# Nanobody substitutions at a helical surface of the ribonuclease VapC

The nanobody covered a largely helical surface of the ribonuclease VapC from Actinomycetota, where aliphatic and aromatic side chains lay among charged ones. All structures and binding effects described here were computed, and none was measured.

Target sequence: MTDGRALVVDTSAAIAVLTGEDGAEWLVRTLALADRRYISAASYVELGIVIESRLGPVGTGTAMRFTRDAEIDVVPVEPGVAERALEGWRRFGKGRHPAALNYADCFTYALAVESSLPILCVGNDFARTDVDVLSPD

Starting nanobody: QVQLVESGGGLVQPGGSLRLSCAASGFTISDYIMYWVRQAPGKGPEWLSHMNGELNTIKYTDSVKGRFTISRDNAKNTLYLQMNSLKPDDTAVYYCVAFGYSRGIKLYWGQGTQVTVSS

Here is the predicted structure of the unmutated complex.
């Protein structure tokens, strides 16, 4: 793709930045240094659900504004990507592997595999898979 | 162009109070996520509090909860940190930090103001 850094944003990183959780400063710096940023459409939906569930109506539209204005490309889930997400679950899914990927994680994983990009995240789930991670931990 | 200028630091006795101010220019603070961060000697930065106007959220780290209050005055484009019941452990340089993403990701730091809590 480029001379610059590119990364896939997991919902956990976006939440931490928006709500000021531990590690937010490192995550903000890492986002700022990237030239290209991507988020799976599945993780975009999860971000919206989590923000609105926590904060009620004030959180409506936050996922759209954040991704648009921070220049994070929302990547559609095509059938091939969906198949790769299912394969990710078979290998690393909750109840099957210590990585314990949940539903949305599998799409972030699939996007990272397809693009050969690291995942920006919080926690250890993706670190226990075969993709590179960028995490404050 | 963009500036964050902290003030209000100084020497104060344990149990005392201080109010820090952060005057912002070159951007509108209500459009940004605003933070207070401190760095004590020999320690890494500690993110104390933030204010996200879009989400109407305010958050504090456990070490300052109940003692410190973040607020803003949009007319003055100024962020505040009211610090009460100060302890020697609160001695640090305090920074105002602005995070925005309205035209790409922006992260701005102030120069810091020293707070010393000592008998």

Residues were numbered sequentially along each chain, without an antibody numbering scheme. Initially, the binder's CDR1 and CDR2 met target Val17 to Gly20, with CDR2 also reaching target Leu55, Thr62 and Arg65. CDR3 stretched from target Val28 to Ala70. Each mutant was built from and compared with the baseline, the leading design at that point. Substituted positions always belong to the binder.

## 1. His50→Met, Ser102→Asn and Gly104→Pro

Together, His50→Met, Ser102→Asn and Gly104→Pro were predicted to weaken binding, and the starting design was kept. The mutant could not be placed reliably on the target. His50 in CDR2 had hydrogen-bonded to the backbone of target Thr19, while in CDR3 Ser102 had grazed target Asp69 and Gly104 had formed a backbone hydrogen bond with it. Methionine is a poor hydrogen-bonding partner and proline lacks an amide hydrogen, so either may have been costly.

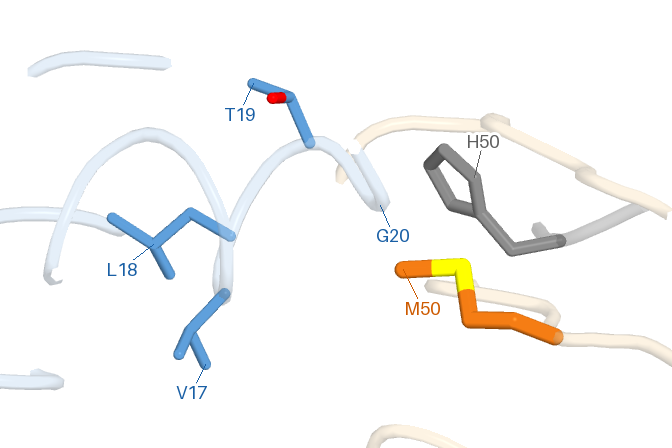
His50→Met beside target Val17 to Gly20, with the old side chain gray, the new one orange and target residues blue. These views use one predicted model apiece and draw its polar contacts as dashes; the text goes by what most predictions agree on, which may be fewer bonds.

## 2. Tyr35→Phe, Tyr101→Trp and Arg103→Gly

Combining Tyr35→Phe, Tyr101→Trp and Arg103→Gly was predicted to strengthen binding, and this mutant became the baseline. In CDR1, Phe35 gave up the tyrosine's hydrogen bond to the backbone of target Val17 and only brushed target Val28. In CDR3, Trp101 retained contact with target Leu18, Phe66, Asp69 and Ala70, while position 103 remained peripheral. The larger indole may have covered this patch more fully, although no substitution could be credited individually.

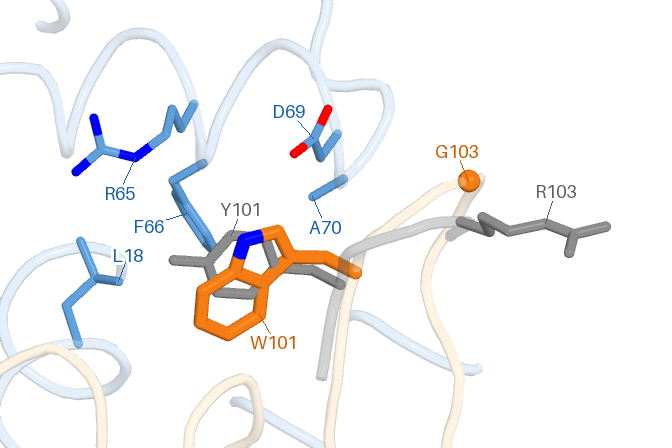
Tyr101→Trp and Arg103→Gly with target Leu18, Phe66, Asp69 and Ala70.

## 3. Phe35→Tyr, Trp101→Phe and Gly103→Arg

Phe35→Tyr, Trp101→Phe and Gly103→Arg were predicted to weaken binding greatly and were discarded. No dependable binding arrangement emerged. Positions 35 and 103 had reverted, so the mutant differed from the starting design only in having phenylalanine at 101. That ring may have been inadequate against target Phe66 and Ala70, but the reversions could also have contributed.

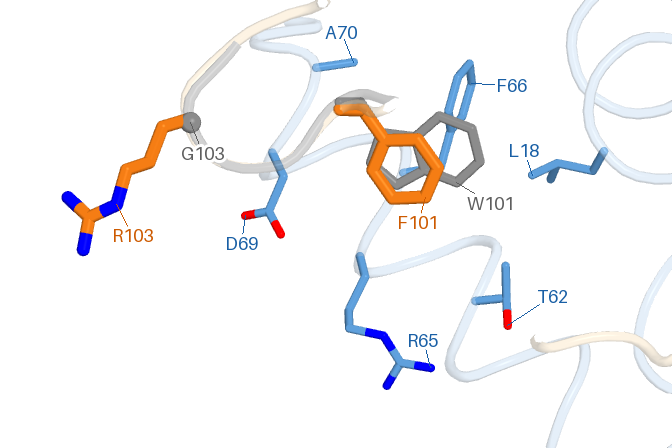
Trp101→Phe and Gly103→Arg near target Leu18, Arg65, Phe66 and Asp69.

## 4. Leu55→Phe, Phe99→Asp and Ile105→Val

With Leu55→Phe, Phe99→Asp and Ile105→Val, binding was predicted to weaken sharply, leaving the baseline unchanged. The modelled complex was too uncertain to interpret. Binder Leu55 had rested against target Leu18, Leu55 and Thr62, Phe99 against target Val17 and Val28, and Ile105 against a patch around target Leu31. Placing a carboxylate against valines was a plausible penalty, though inseparable from the other changes.

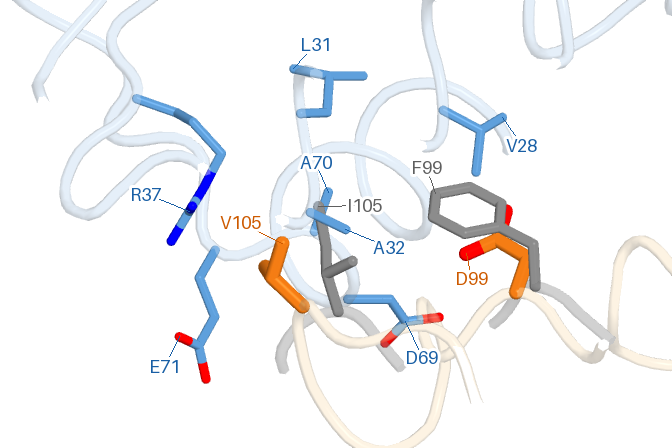
Ile105→Val and Phe99→Asp with target Val28, Leu31, Ala32, Arg37 and Ala70.

## 5. Ser102→Asp

Ser102→Asp alone was predicted to weaken binding and was not retained. The serine had only skirted target Asp69, whereas aspartate brought a negative charge close to that carboxylate. Electrostatic repulsion was the likely cause.

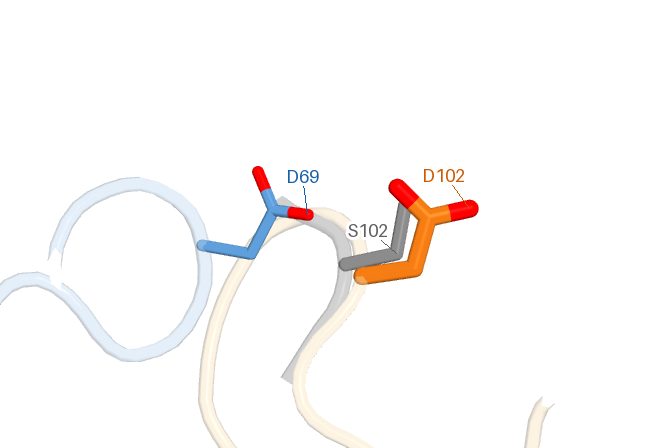
Ser102→Asp next to target Asp69.

## 6. Glu54→Gln

Glu54→Gln was predicted to weaken binding severely, so glutamate stayed. This CDR2 residue had formed a salt bridge with target Arg65, and the mutant had no well-defined position on the target. Because glutamine is similar in size but neutral, the charge itself appeared important.

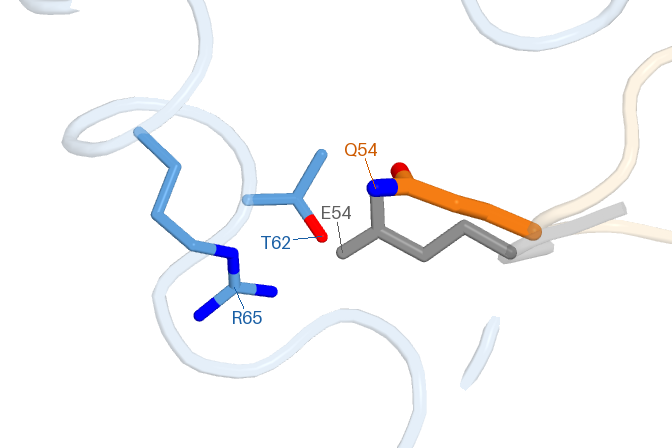
Glu54→Gln beside target Thr62 and Arg65.

## 7. Phe35→Tyr, Trp101→Pro and Gly103→Pro

The mutant carrying Phe35→Tyr, Trp101→Pro and Gly103→Pro was predicted to weaken binding markedly and was set aside. Its orientation on the target was unresolved. Beyond restoring the hydroxyl at 35, it removed the indole that had lain against target Phe66. The prolines may also have distorted CDR3 near its backbone bond to target Asp69.

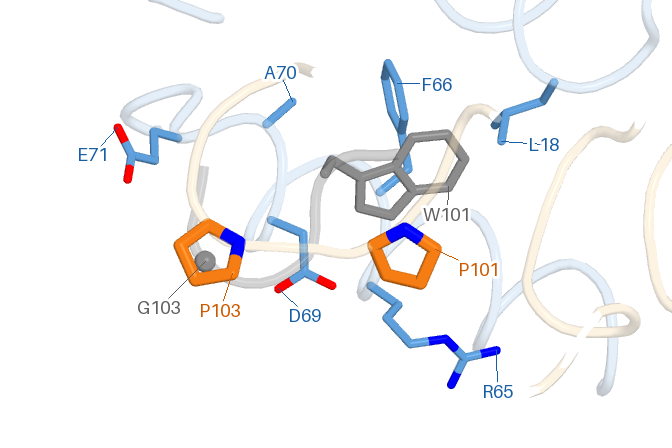
Trp101→Pro and Gly103→Pro near target Phe66, Asp69, Ala70 and Glu71.

## 8. Thr57→Val

Thr57→Val was predicted to strengthen binding and entered the baseline. The CDR2 threonine had made only glancing contact with target Leu18 and Thr19, whereas valine settled against Thr19. Exchanging a hydroxyl for a methyl group preserved the branched shape and probably improved nonpolar contact.

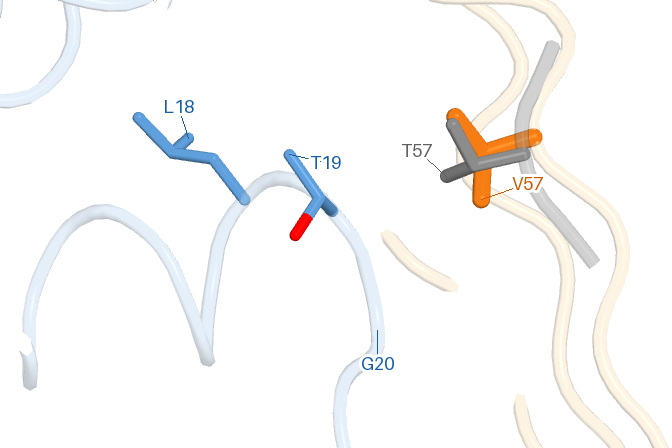
Thr57→Val with target Leu18, Thr19 and Gly20.

## 9. Asn52→Phe

Asn52→Phe was predicted to strengthen binding substantially and was carried forward. The asparagine in CDR2 had hydrogen-bonded to the backbone of target Leu18, and the new ring instead lay against target Leu18 and Thr62. Binder His50 lost contact with target Gly20, as did binder Trp101 with target Leu18. Burial of nonpolar surface apparently outweighed these losses and that of the hydrogen bond.

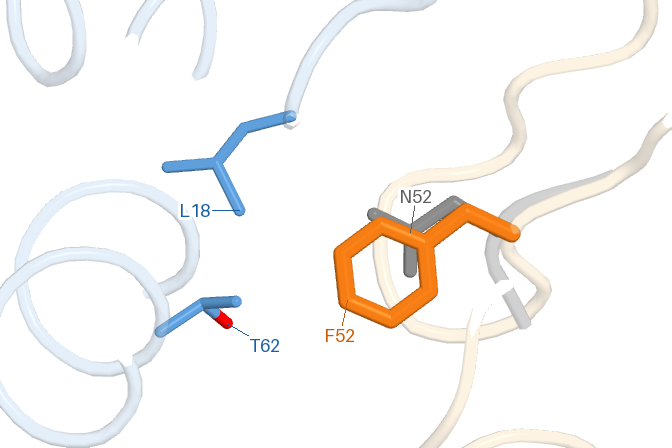
Asn52→Phe alongside target Leu18 and Thr62.

## 10. Trp101→Phe, Gly103→Tyr and Gly104→His

Jointly, Trp101→Phe, Gly103→Tyr and Gly104→His were predicted to weaken binding considerably, and none was adopted. Phe101 kept the tryptophan's partners and added target Arg65, while Tyr103 stayed marginal. His104 lost the backbone bond to target Asp69 and merely grazed target Glu71. Binder Phe52 also parted from target Leu18, suggesting a disturbance that extended beyond CDR3.

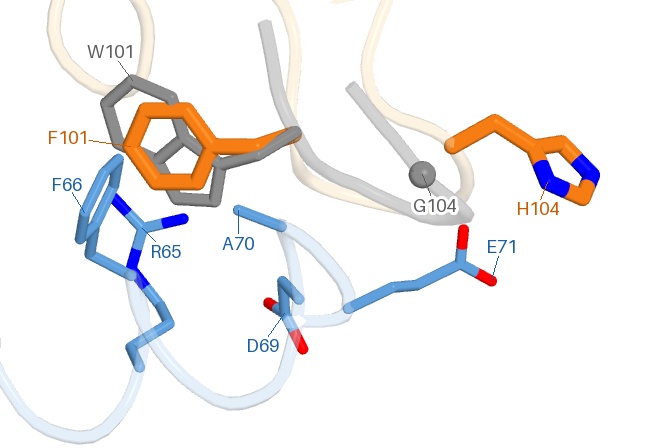
Trp101→Phe and Gly104→His with target Arg65, Phe66, Asp69 and Glu71.

## 11. Glu54→Leu, Trp101→Phe and Ser102→Trp

Glu54→Leu, Trp101→Phe and Ser102→Trp were predicted to weaken binding greatly, and the baseline stood. No trustworthy complex was obtained. Leucine could reproduce neither the glutamate's salt bridge to target Arg65 nor its hydrogen bond to target Thr62. Given mutant 6, this might have sufficed, although the smaller ring at 101 and added bulk at 102 may have contributed.

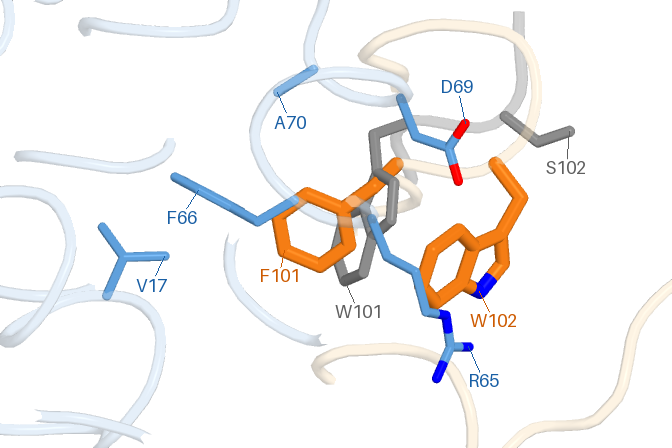
Trp101→Phe and Ser102→Trp near target Arg65, Phe66, Asp69 and Ala70.

## 12. Gly104→Met

On its own, Gly104→Met was predicted to weaken binding sharply and was dropped. The backbone bond to target Asp69 disappeared, methionine found no lasting partner, and binder Leu107 separated from target Ala32. The loop may have needed a conformation accessible mainly to glycine.

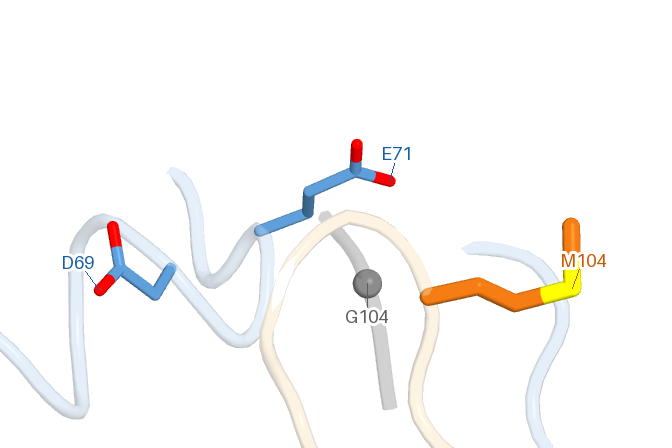
Gly104→Met beside target Asp69 and Glu71.

## 13. Ile105→Ala

Ile105→Ala was predicted to weaken binding, so isoleucine was kept. That CDR3 side chain had nestled against target Leu31, Ala32, Arg37 and Ala70, all of which alanine scarcely reached. A methyl group was probably too small to fill the space.

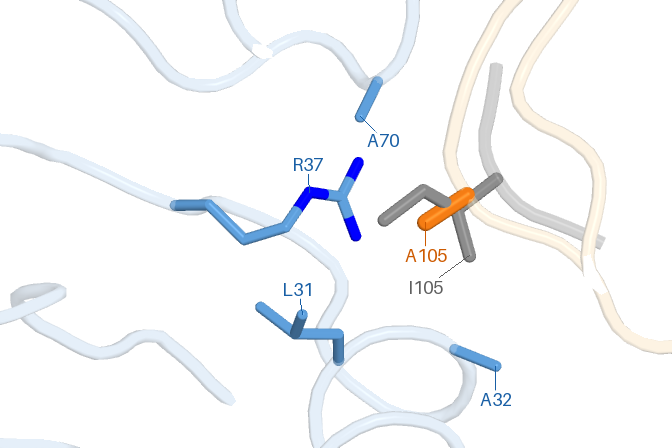
Ile105→Ala with target Leu31, Ala32, Arg37 and Ala70.

## 14. Gly104→Tyr

Gly104→Tyr was predicted to weaken binding severely and was rejected. Only a faint contact with target Asp69 replaced the backbone hydrogen bond. Histidine, methionine and tyrosine had all lost this bond despite differing chemistry, which suggested that a bulky side chain was itself the obstacle.

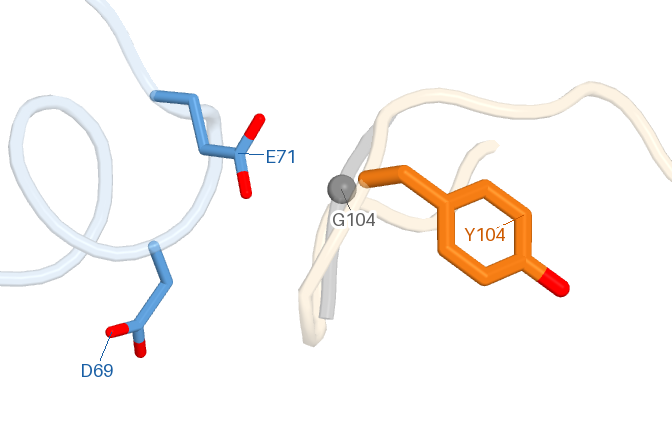
Gly104→Tyr beside target Asp69 and Glu71.

## 15. Trp101→Tyr

Trp101→Tyr was predicted to weaken binding markedly, and tryptophan remained. Tyrosine still met target Phe66, Asp69 and Ala70 and even gained a hydrogen bond to target Arg65, so the contacts did not explain the result. The indole's broader surface may have mattered, consistent with mutant 2.

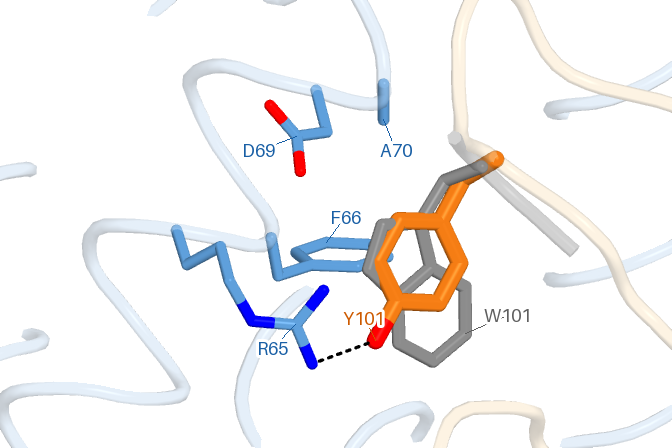
Trp101→Tyr with target Arg65, Phe66, Asp69 and Ala70.

## What the predictions favored

Mutant 9 was the best design overall, carrying Tyr35→Phe, Asn52→Phe, Thr57→Val, Tyr101→Trp and Arg103→Gly. It was predicted to bind far more strongly than the starting nanobody, through a confidently modelled interface.

Final nanobody: QVQLVESGGGLVQPGGSLRLSCAASGFTISDYIMFWVRQAPGKGPEWLSHMFGELNVIKYTDSVKGRFTISRDNAKNTLYLQMNSLKPDDTAVYYCVAFGWSGGIKLYWGQGTQVTVSS

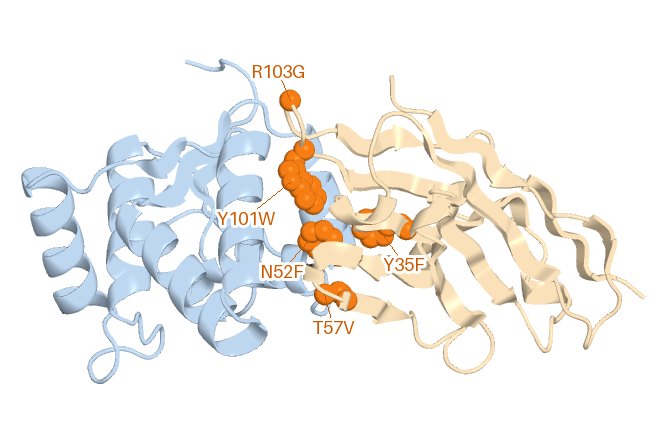
The final complex, with the target pale blue, the binder pale orange and side chains differing from the start as orange spheres.

The predictions favored nonpolar coverage of the target's helices, supported by specific polar links. In CDR2, this meant aromatic Phe52 against target Leu18 and Thr62, Val57 against target Thr19, and negatively charged Glu54 opposite target Arg65. In CDR3, it meant a broad Trp101 ring over target Phe66, Gly104 for the backbone bond to target Asp69, and a sizeable aliphatic Ile105 beside target Leu31. Binder Leu55 and Phe99 also supplied hydrophobic contact, though neither was varied alone. The changes to avoid were neutralizing position 54, shrinking 101 or 105, adding bulk at 104, and placing an acid at 102 beside target Asp69.